What Makes a Better Minibinder for the UPF0758 Protein Plut_0598

Target, Plut_0598 from Chlorobiaceae (possibly one domain of the protein): MRIHDLDPENRPRERFLSSGPSALSSAELLALVLRSGTRHLNIVDTCQRIIAENGLERLASMTLGELQKTPGIGQAKAMQIVAIFELNNRLHHTRNTNRRVQGAKDVFEYMSGRIPDETQEHLFVLHLNTKNQVTKCVRVTVGTLNASLIHPREVFKSAIRESAHAIILVHNHPSGDTEPSNADRQVTTLLKQASAVIQIDLLDHVIIGKTSWFSFRESNLLG

Starting minibinder: MSEDLEEWQAEVLRRLRRLARRRGGRAARYLRILENPEVFMIIASIMTREEFFELLERRARRRRR

Backbone model:
């Protein structure tokens, strides 16, 4: 082992700065967190071993005692590992719990990470229960959005089948521009009228951009 | 819209006009909405004629339950 190779933190740290966290392995990411204020021989290798032997899922459930049986992992590092996965569990619980929708910002946040190919337009229908919690996200169309691609019957058939109390329409514009088209406006009016007869409220239509959204309800365009 | 669908819509509108004269309110609102043939076609694509008439009867008679 050369003197330059004795500090593995420098290589993962350099790649993090130049190429971002996605360029690092799980072991390298863990090693960055576990590095104390002193140089540690083989911290990356220790993280590789514990991840290879257990996998991330098992590692996330290991106790302080179990973790400390790993050579190179004392009480301090074991606590760091437990804390990382506890924070992740809390974040995961928030994302997977039925979110209550109070406004279009909540819809925008809910859709984060749920649009599979942002280079195409997708239309989704969110089903809501009587507490305005999202119970299901149904994808209806893929491709260029226009009035002929929004099939009003497909929107309501799934909501009726699933016994939804209310729905929210969501679609993305790959361009990032959230201004509604004339087709978007016409379809929204039509669906709002149908919803009144069917007794499944259309609460909003939200257009998702990269960092912003447009809400028909909040813009007084829902009818 | 087919002639069968137009006839169905006409029957629905006739029934709603009668209900609106007797009850007003909700029946009058449904009349205005269902005069739009695009809305009517959506409803017709989702449920049968029998299901739709039953829905209208329940909505119009709510207080008699």
């Amino acid at each position: 082992m050369r003197i330059h190779d004795l500090d593995p933190e420098n290589r993962p740290r350099e790649r993090f700065l130049s190429s971002g966290p996605s360029a690092l392995s799980s072991a390298e990411l863990l090693a960055l967190v576990l590095r104390s204020g002193t140089r540690h021989l083989n911290i990356v290798d220790t993280c590789q071993r514990i991840i290879a032997e257990n996998g991330l899922e098992r590692l996330a459930s290991m106790t302080l005692g179990e973790l400390q049986k790993t050579p190179g992992i004392g009480q301090a590092k074991a606590m760091q590992i437990v804390a990382i996965f506890e924070l992740n569990n809390r974040l995961h619980h928030t994302r997977n719990t039925n979110r209550r929708v109070q406004g279009a910002k909540d819809v925008f946040e809910y859709m984060s990470g749920r649009i599979p190919d942002e280079t195409q337009e997708h239309l989704f229908v969110l089903h809501l229960n009587t507490k305005n919690q999202v119970t299901k996200c149904v994808r209806v169309t893929v491709g260029t959005l226009n009035a002929s691609l929004i099939h009003p019957r497909e929107v309501f058939k799934s909501a009726i089948r699933e016994s939804a109390h209310a729905i929210i329409l969501v679609h993305n514009h790959p361009s990032g521009d959230t201004e509604p088209s004339n087709a978007d406006r016409q379809v929204t009016t039509l669906l709002k009228q149908a919803s009144a007869v069917i007794q499944i409220d259309l609460l909003d239509h939200v257009i998702i951009g990269k960092t912003s959204w447009f809400s028909f309800r909040e813009s007084n365009l829902l009818g | 819209m087919s002639e069968d669908l137009e006839e169905w819509q006409a029957e629905v509108l006739r029934r709603l006009r009668r209900l609106a004269r007797r009850r007003g309110g909700r029946a009058a609102r449904y009349l205005r909405i269902l005069e739009n043939p695009e809305v009517f076609m959506i409803i017709a694509s989702i449920m049968t004629r029998e299901e739709f008439f039953e829905l209208l009867e329940r909505r119009a008679r709510r207080r008699r339950r």

The site was mainly helical. One stretch of the target supplied Pro152, Arg153 and Phe156, and another ran from Leu190 through Val197 and Ile198 to a loop at Gln199. The binder met it chiefly with helix 3, flanked by helices 2 and 4. Residues numbered 150 or higher are the target's, and lower numbers are the binder's.

All structures and binding outcomes here came from a model, and none was measured. Each variant was compared with the parent sequence, meaning the best design up to that point.

Variant 1. Isoleucine 46 to alanine shortened a helix 3 side chain that lay against Arg153 and Phe156. The sequence containing it was predicted to bind more tightly and became the parent. Ala46 still touched Phe156, while Ile42 gained contacts with Phe156 and Leu191. The smaller residue probably let the helix settle closer.

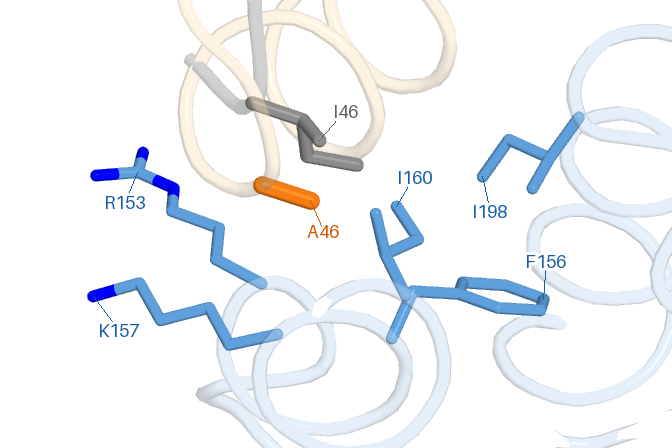
Isoleucine 46 to alanine near Arg153 and Phe156, with the old side chain gray, the new one orange and target residues blue. The close-ups each come from a single predicted structure, whose polar contacts are dashed; the text counts only contacts that most of the models share.

Variant 2. Asparagine 36 to leucine was paired with isoleucine 43 to tyrosine. Asn36, in a loop, grazed Leu190 and Gln193, while Ile43 packed against Ala194, Val197 and Ile198. Incorporating both sharply reduced predicted affinity. No reliable pose emerged. Tyrosine may have crowded the patch, but the pair could not establish that.

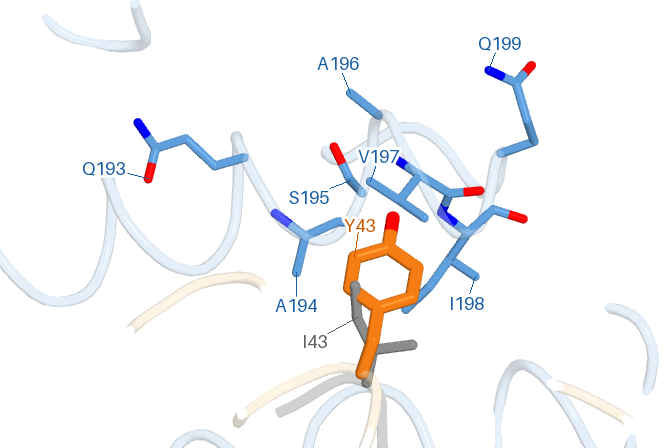
Isoleucine 43 to tyrosine, laid onto the parent's pose near Ala194, Val197 and Ile198.

Variant 3. Asparagine 36 to leucine was tested alone, at its glancing contact with Leu190 and Gln193. Against the parent, modelled binding was far weaker. The binder could not be placed confidently. Such faint contacts explain little, though asparagine may have supported the turn into helix 3. This substitution alone could account for the previous result.

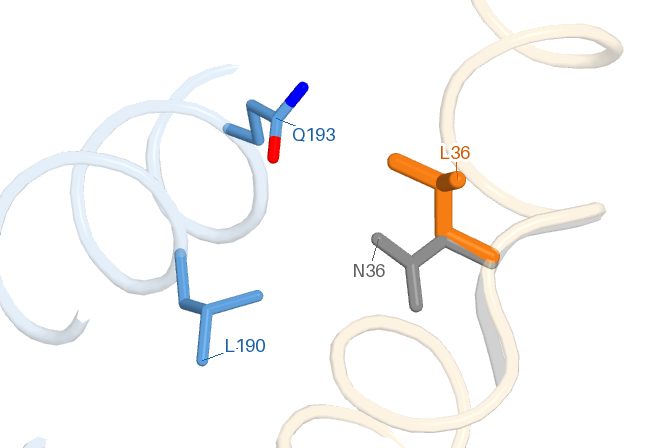
Asparagine 36 to leucine beside Leu190 and Gln193.

Variant 4. Isoleucine 42 to glutamate came with alanine 46 to valine. Ile42 sat among Pro152, Phe156, Leu190, Leu191 and Ala194, and Ala46 touched Phe156. This sequence was expected to bind much more loosely. Its pose was uncertain. Burying a charge among nonpolar residues is costly, and valine restored bulk at 46, so either could have been responsible.

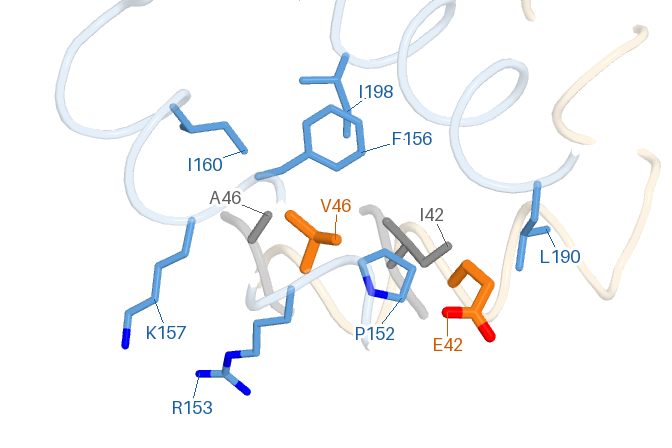
Isoleucine 42 to glutamate and alanine 46 to valine near Pro152, Phe156 and Leu190.

Variant 5. Methionine 47 to leucine altered a loop residue that brushed Ile160 and Ile198. Incorporating it reduced computed affinity. Leu47 packed against Ile160 but no longer reached Ile198. Methionine's longer, flexible chain may have spanned this edge better.

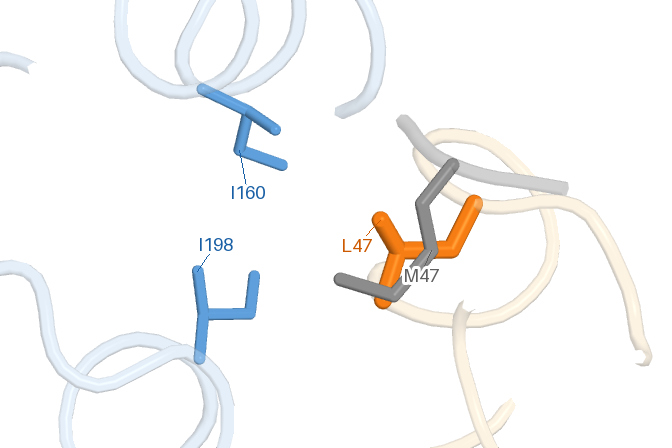
Methionine 47 to leucine near Ile160 and Ile198.

Variant 6. Leucine 34 to phenylalanine enlarged a helix 2 residue resting on Val197. Relative to the parent, predicted binding was much weaker. No dependable complex was obtained, perhaps because the rigid ring did not fit between the binder's helices and Val197.

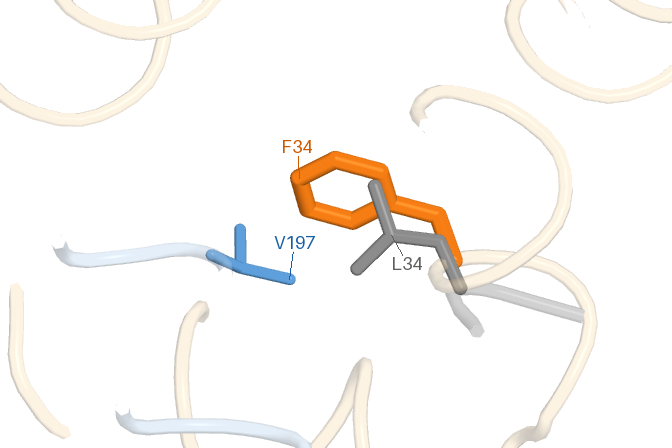
Leucine 34 to phenylalanine beside Val197.

Variant 7. Valine 39 to tyrosine changed a helix 3 residue nestled against Leu190, Gln193 and Ala194. The resulting sequence bound far more loosely in the model. It found no settled position. Valine lay close to the target helix, where a large ring probably had no room.

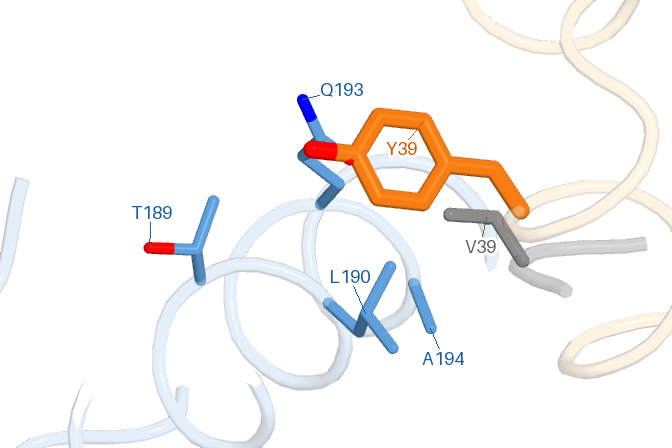
Valine 39 to tyrosine, laid onto the parent's pose near Leu190, Gln193 and Ala194.

Variant 8. Isoleucine 43 to leucine moved a branch point in the side chain touching Ala194, Val197 and Ile198. Incorporating it lowered predicted affinity. Leu43 kept Ala194 and Val197, but Ile198 was now contacted by Leu55, and Ile42 lost Ala194. Since the isomers are similarly hydrophobic, shape apparently mattered.

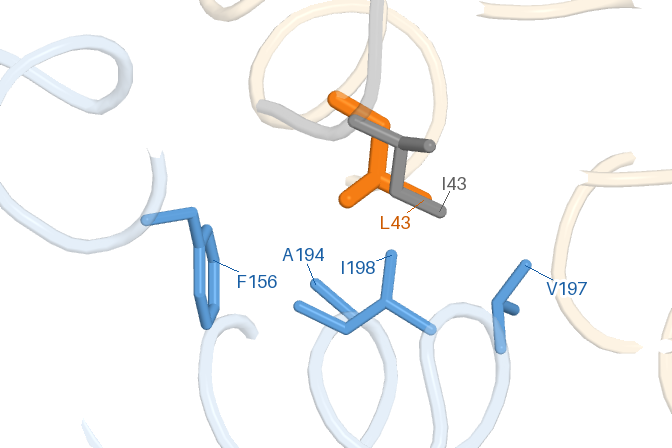
Isoleucine 43 to leucine near Ala194, Val197 and Ile198.

Variant 9. Isoleucine 33 to aspartate accompanied methionine 41 to isoleucine. Ile33, on helix 2, lay against Gln193 and Val197, while Met41 only skimmed Arg153. Compared with the parent, computed binding was far weaker. No trustworthy pose remained. A carboxylate against Val197 was a plausible cause, although neither substitution was isolated.

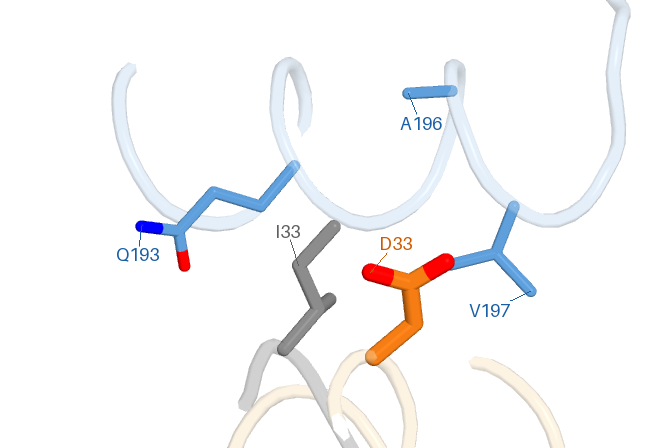
Isoleucine 33 to aspartate near Gln193 and Val197.

Variant 10. Glutamate 38 to glycine and serine 45 to glutamate changed helix 3 residues touching Leu190 and Arg153, respectively. The sequence containing both was predicted to bind more loosely. Gly38 made only faint contact with Leu190. Glu45 packed against Pro152 and Arg153 without a modelled salt bridge, and Arg59 gained a hydrogen bond to Gln199. Lost packing and glycine's poor helix propensity may have outweighed these additions.

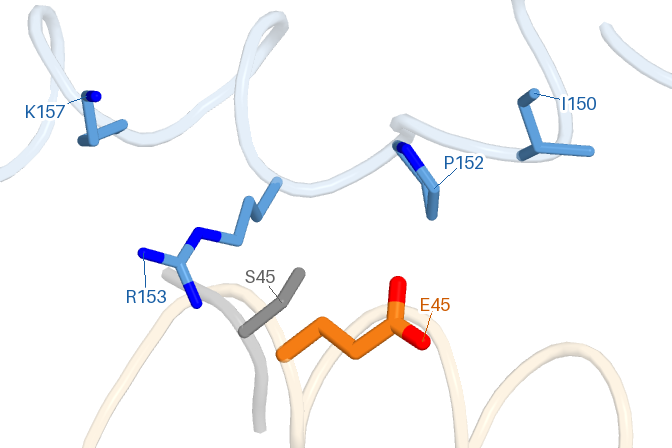
Serine 45 to glutamate near Pro152 and Arg153.

Variant 11. Glutamate 38 to methionine was combined with methionine 47 to phenylalanine. Glu38 rested on Leu190, and Met47 lightly touched Ile160 and Ile198. Incorporating the pair greatly reduced expected affinity. With the placement unresolved, no contacts explained the loss, and neither substitution could be singled out.

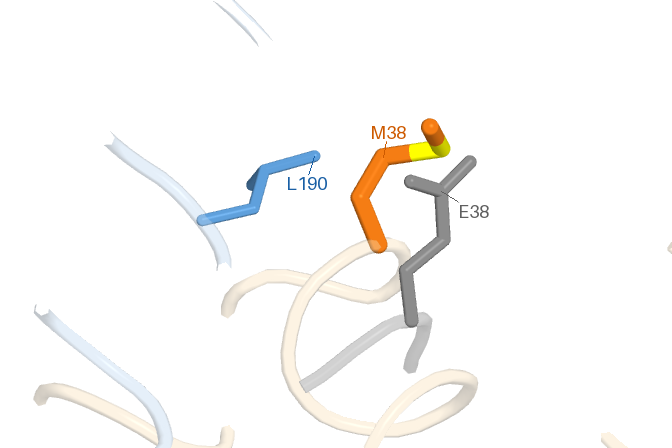
Glutamate 38 to methionine beside Leu190.

Variant 12. Isoleucine 43 to asparagine put an amide where a hydrocarbon had met Ala194, Val197 and Ile198. Against the parent, predicted binding was much weaker. No convincing pose was found. These nonpolar side chains offered an amide no hydrogen-bond partners, which probably made it costlier than leucine.

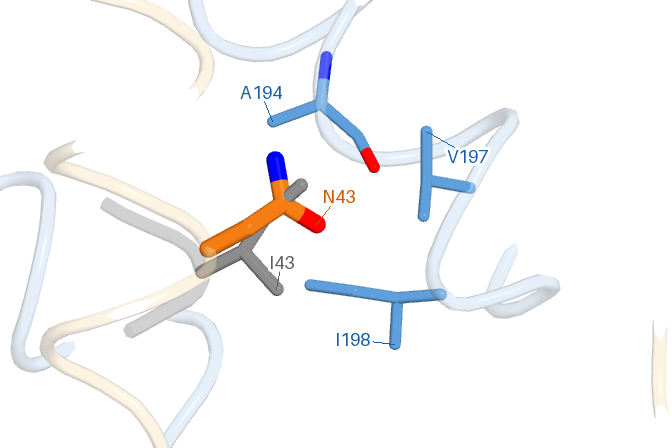
Isoleucine 43 to asparagine near Ala194, Val197 and Ile198.

Variant 13. Alanine 46 to aspartate replaced the methyl group facing Phe156 with an acidic side chain. This sequence was computed to bind far more loosely. Its orientation was uncertain. Aspartate likely brought both unwanted bulk and a charge that had to shed water beside the ring.

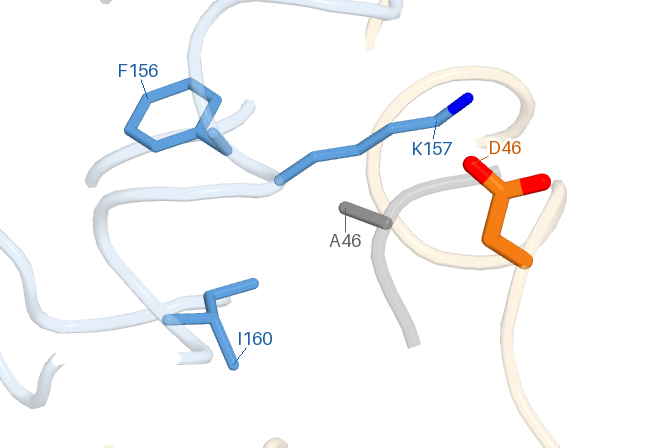
Alanine 46 to aspartate, laid onto the parent's pose near Phe156 and Lys157.

Variant 14. Arginine 15 to leucine came with tyrosine 30 to leucine. Arg15, on helix 1, had no persistent target contact, while Tyr30, on helix 2, lay against Val197. Incorporating both boosted predicted affinity, and this variant became the parent. Leu15 stayed off the interface, Leu30 kept Val197, and Arg59 gained hydrogen bonds to the backbone of Ala196 and Val197. The smaller residue at 30 may have made room for Arg59, but the credit belonged to the pair.

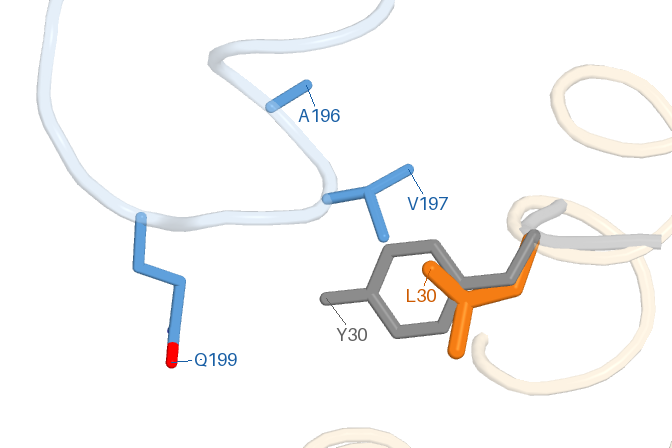
Tyrosine 30 to leucine near Ala196, Val197 and Gln199.

Variant 15. Isoleucine 33 to phenylalanine enlarged the residue lying on Gln193 and Val197. Relative to the new parent, modelled binding was weaker. Phe33 kept both contacts and added Ala196, so the contacts did not explain the decline. The ring may simply have fitted less comfortably.

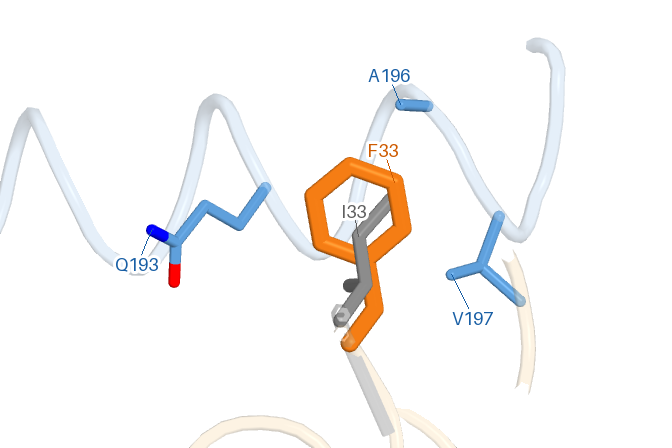
Isoleucine 33 to phenylalanine near Gln193, Ala196 and Val197.

Variant 16. Alanine 46 to glutamate placed a longer acidic residue at the Phe156 contact. The sequence containing it was predicted to bind much more loosely. Glu46 touched Arg153 and Phe156 and hydrogen-bonded to the backbone of Lys157, but Ile33 lost Val197 and Ile42 lost Leu191. As with isoleucine here, extra bulk seemed to cost packing elsewhere.

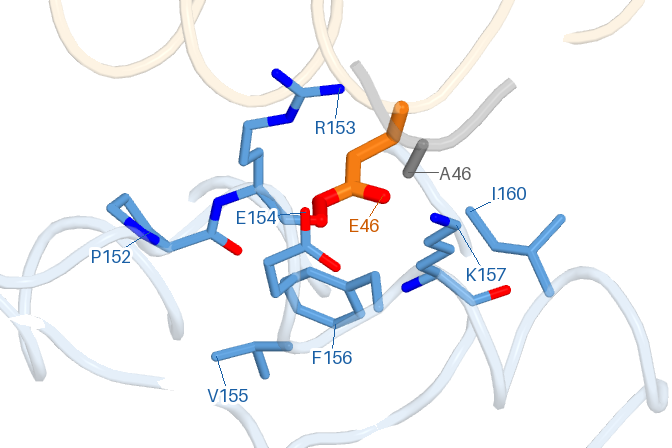
Alanine 46 to glutamate near Arg153, Phe156 and Lys157.

Variant 17. Isoleucine 42 to tyrosine altered the residue lodged among Pro152, Phe156, Leu190, Leu191 and Ala194. Incorporating it sharply reduced computed affinity. Tyr42 gave up Phe156 and Ala194. Val39 also lost Leu190, Ser45 lost Arg153, and Ala46 lost Phe156, suggesting that the ring levered helix 3 away.

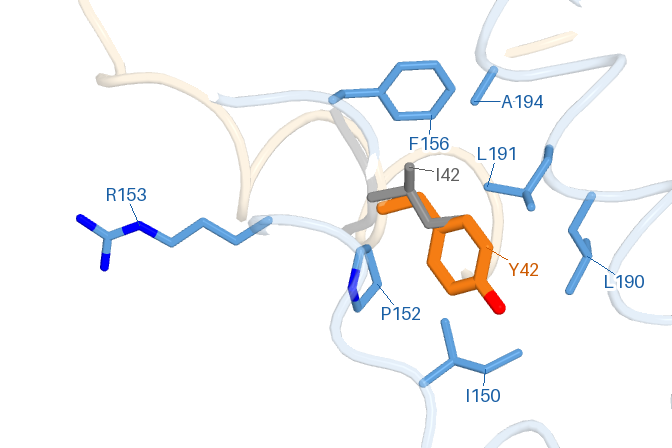
Isoleucine 42 to tyrosine near Pro152, Phe156, Leu190 and Leu191.

Variant 18. Phenylalanine 53 to leucine changed a helix 4 residue with no lasting target contact. Against the parent, predicted binding was stronger, and the substitution was kept. Leu53 also stayed clear of the target, so any benefit was presumably indirect, perhaps through the binder's own packing.

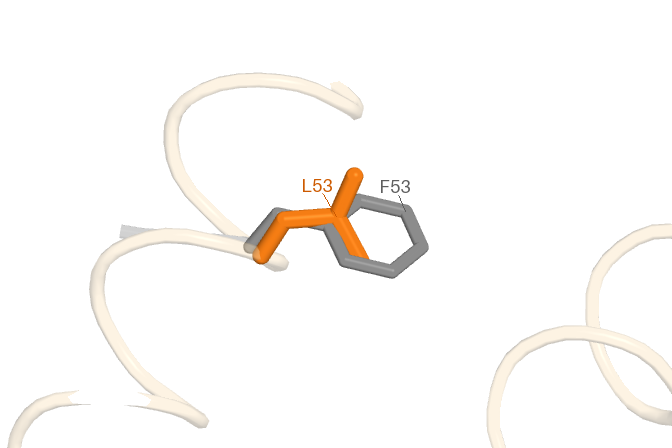
Phenylalanine 53 to leucine, with no target residue close enough to be drawn.

The best design overall was variant 18, carrying Leu15, Leu30, Ala46 and Leu53. Its interface was confidently modelled, and its predicted binding was far better than that of the starting design.

Final sequence: MSEDLEEWQAEVLRLLRRLARRRGGRAARLLRILENPEVFMIIASAMTREEFLELLERRARRRRR

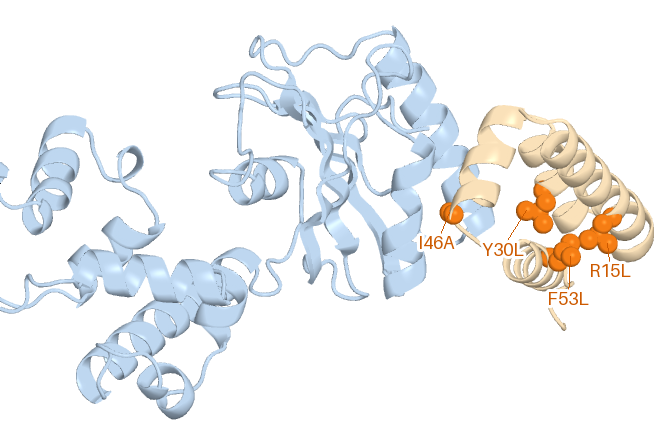
The final complex, with the target pale blue, the binder pale orange and side chains differing from the start as orange spheres.

The predictions favored a close, aliphatic fit along helix 3. Ile42 occupied the hollow around Pro152, Phe156 and Leu191, Val39 met Leu190 and Ala194, and Ile43 covered Val197 and Ile198, where even leucine fared worse. Position 46, facing Phe156 and Lys157, did best with small alanine. Leu30, Ile33 and Leu55 gave Val197 further nonpolar cover, while Arg59 hydrogen-bonded to the adjacent target backbone.

The predictions also favored keeping Asn36 and Met47, despite their faint contacts. They argued against aromatic rings at 33, 34, 39 and 42, a polar amide at 43, and acidic residues at 46, even with Arg153 and Lys157 nearby.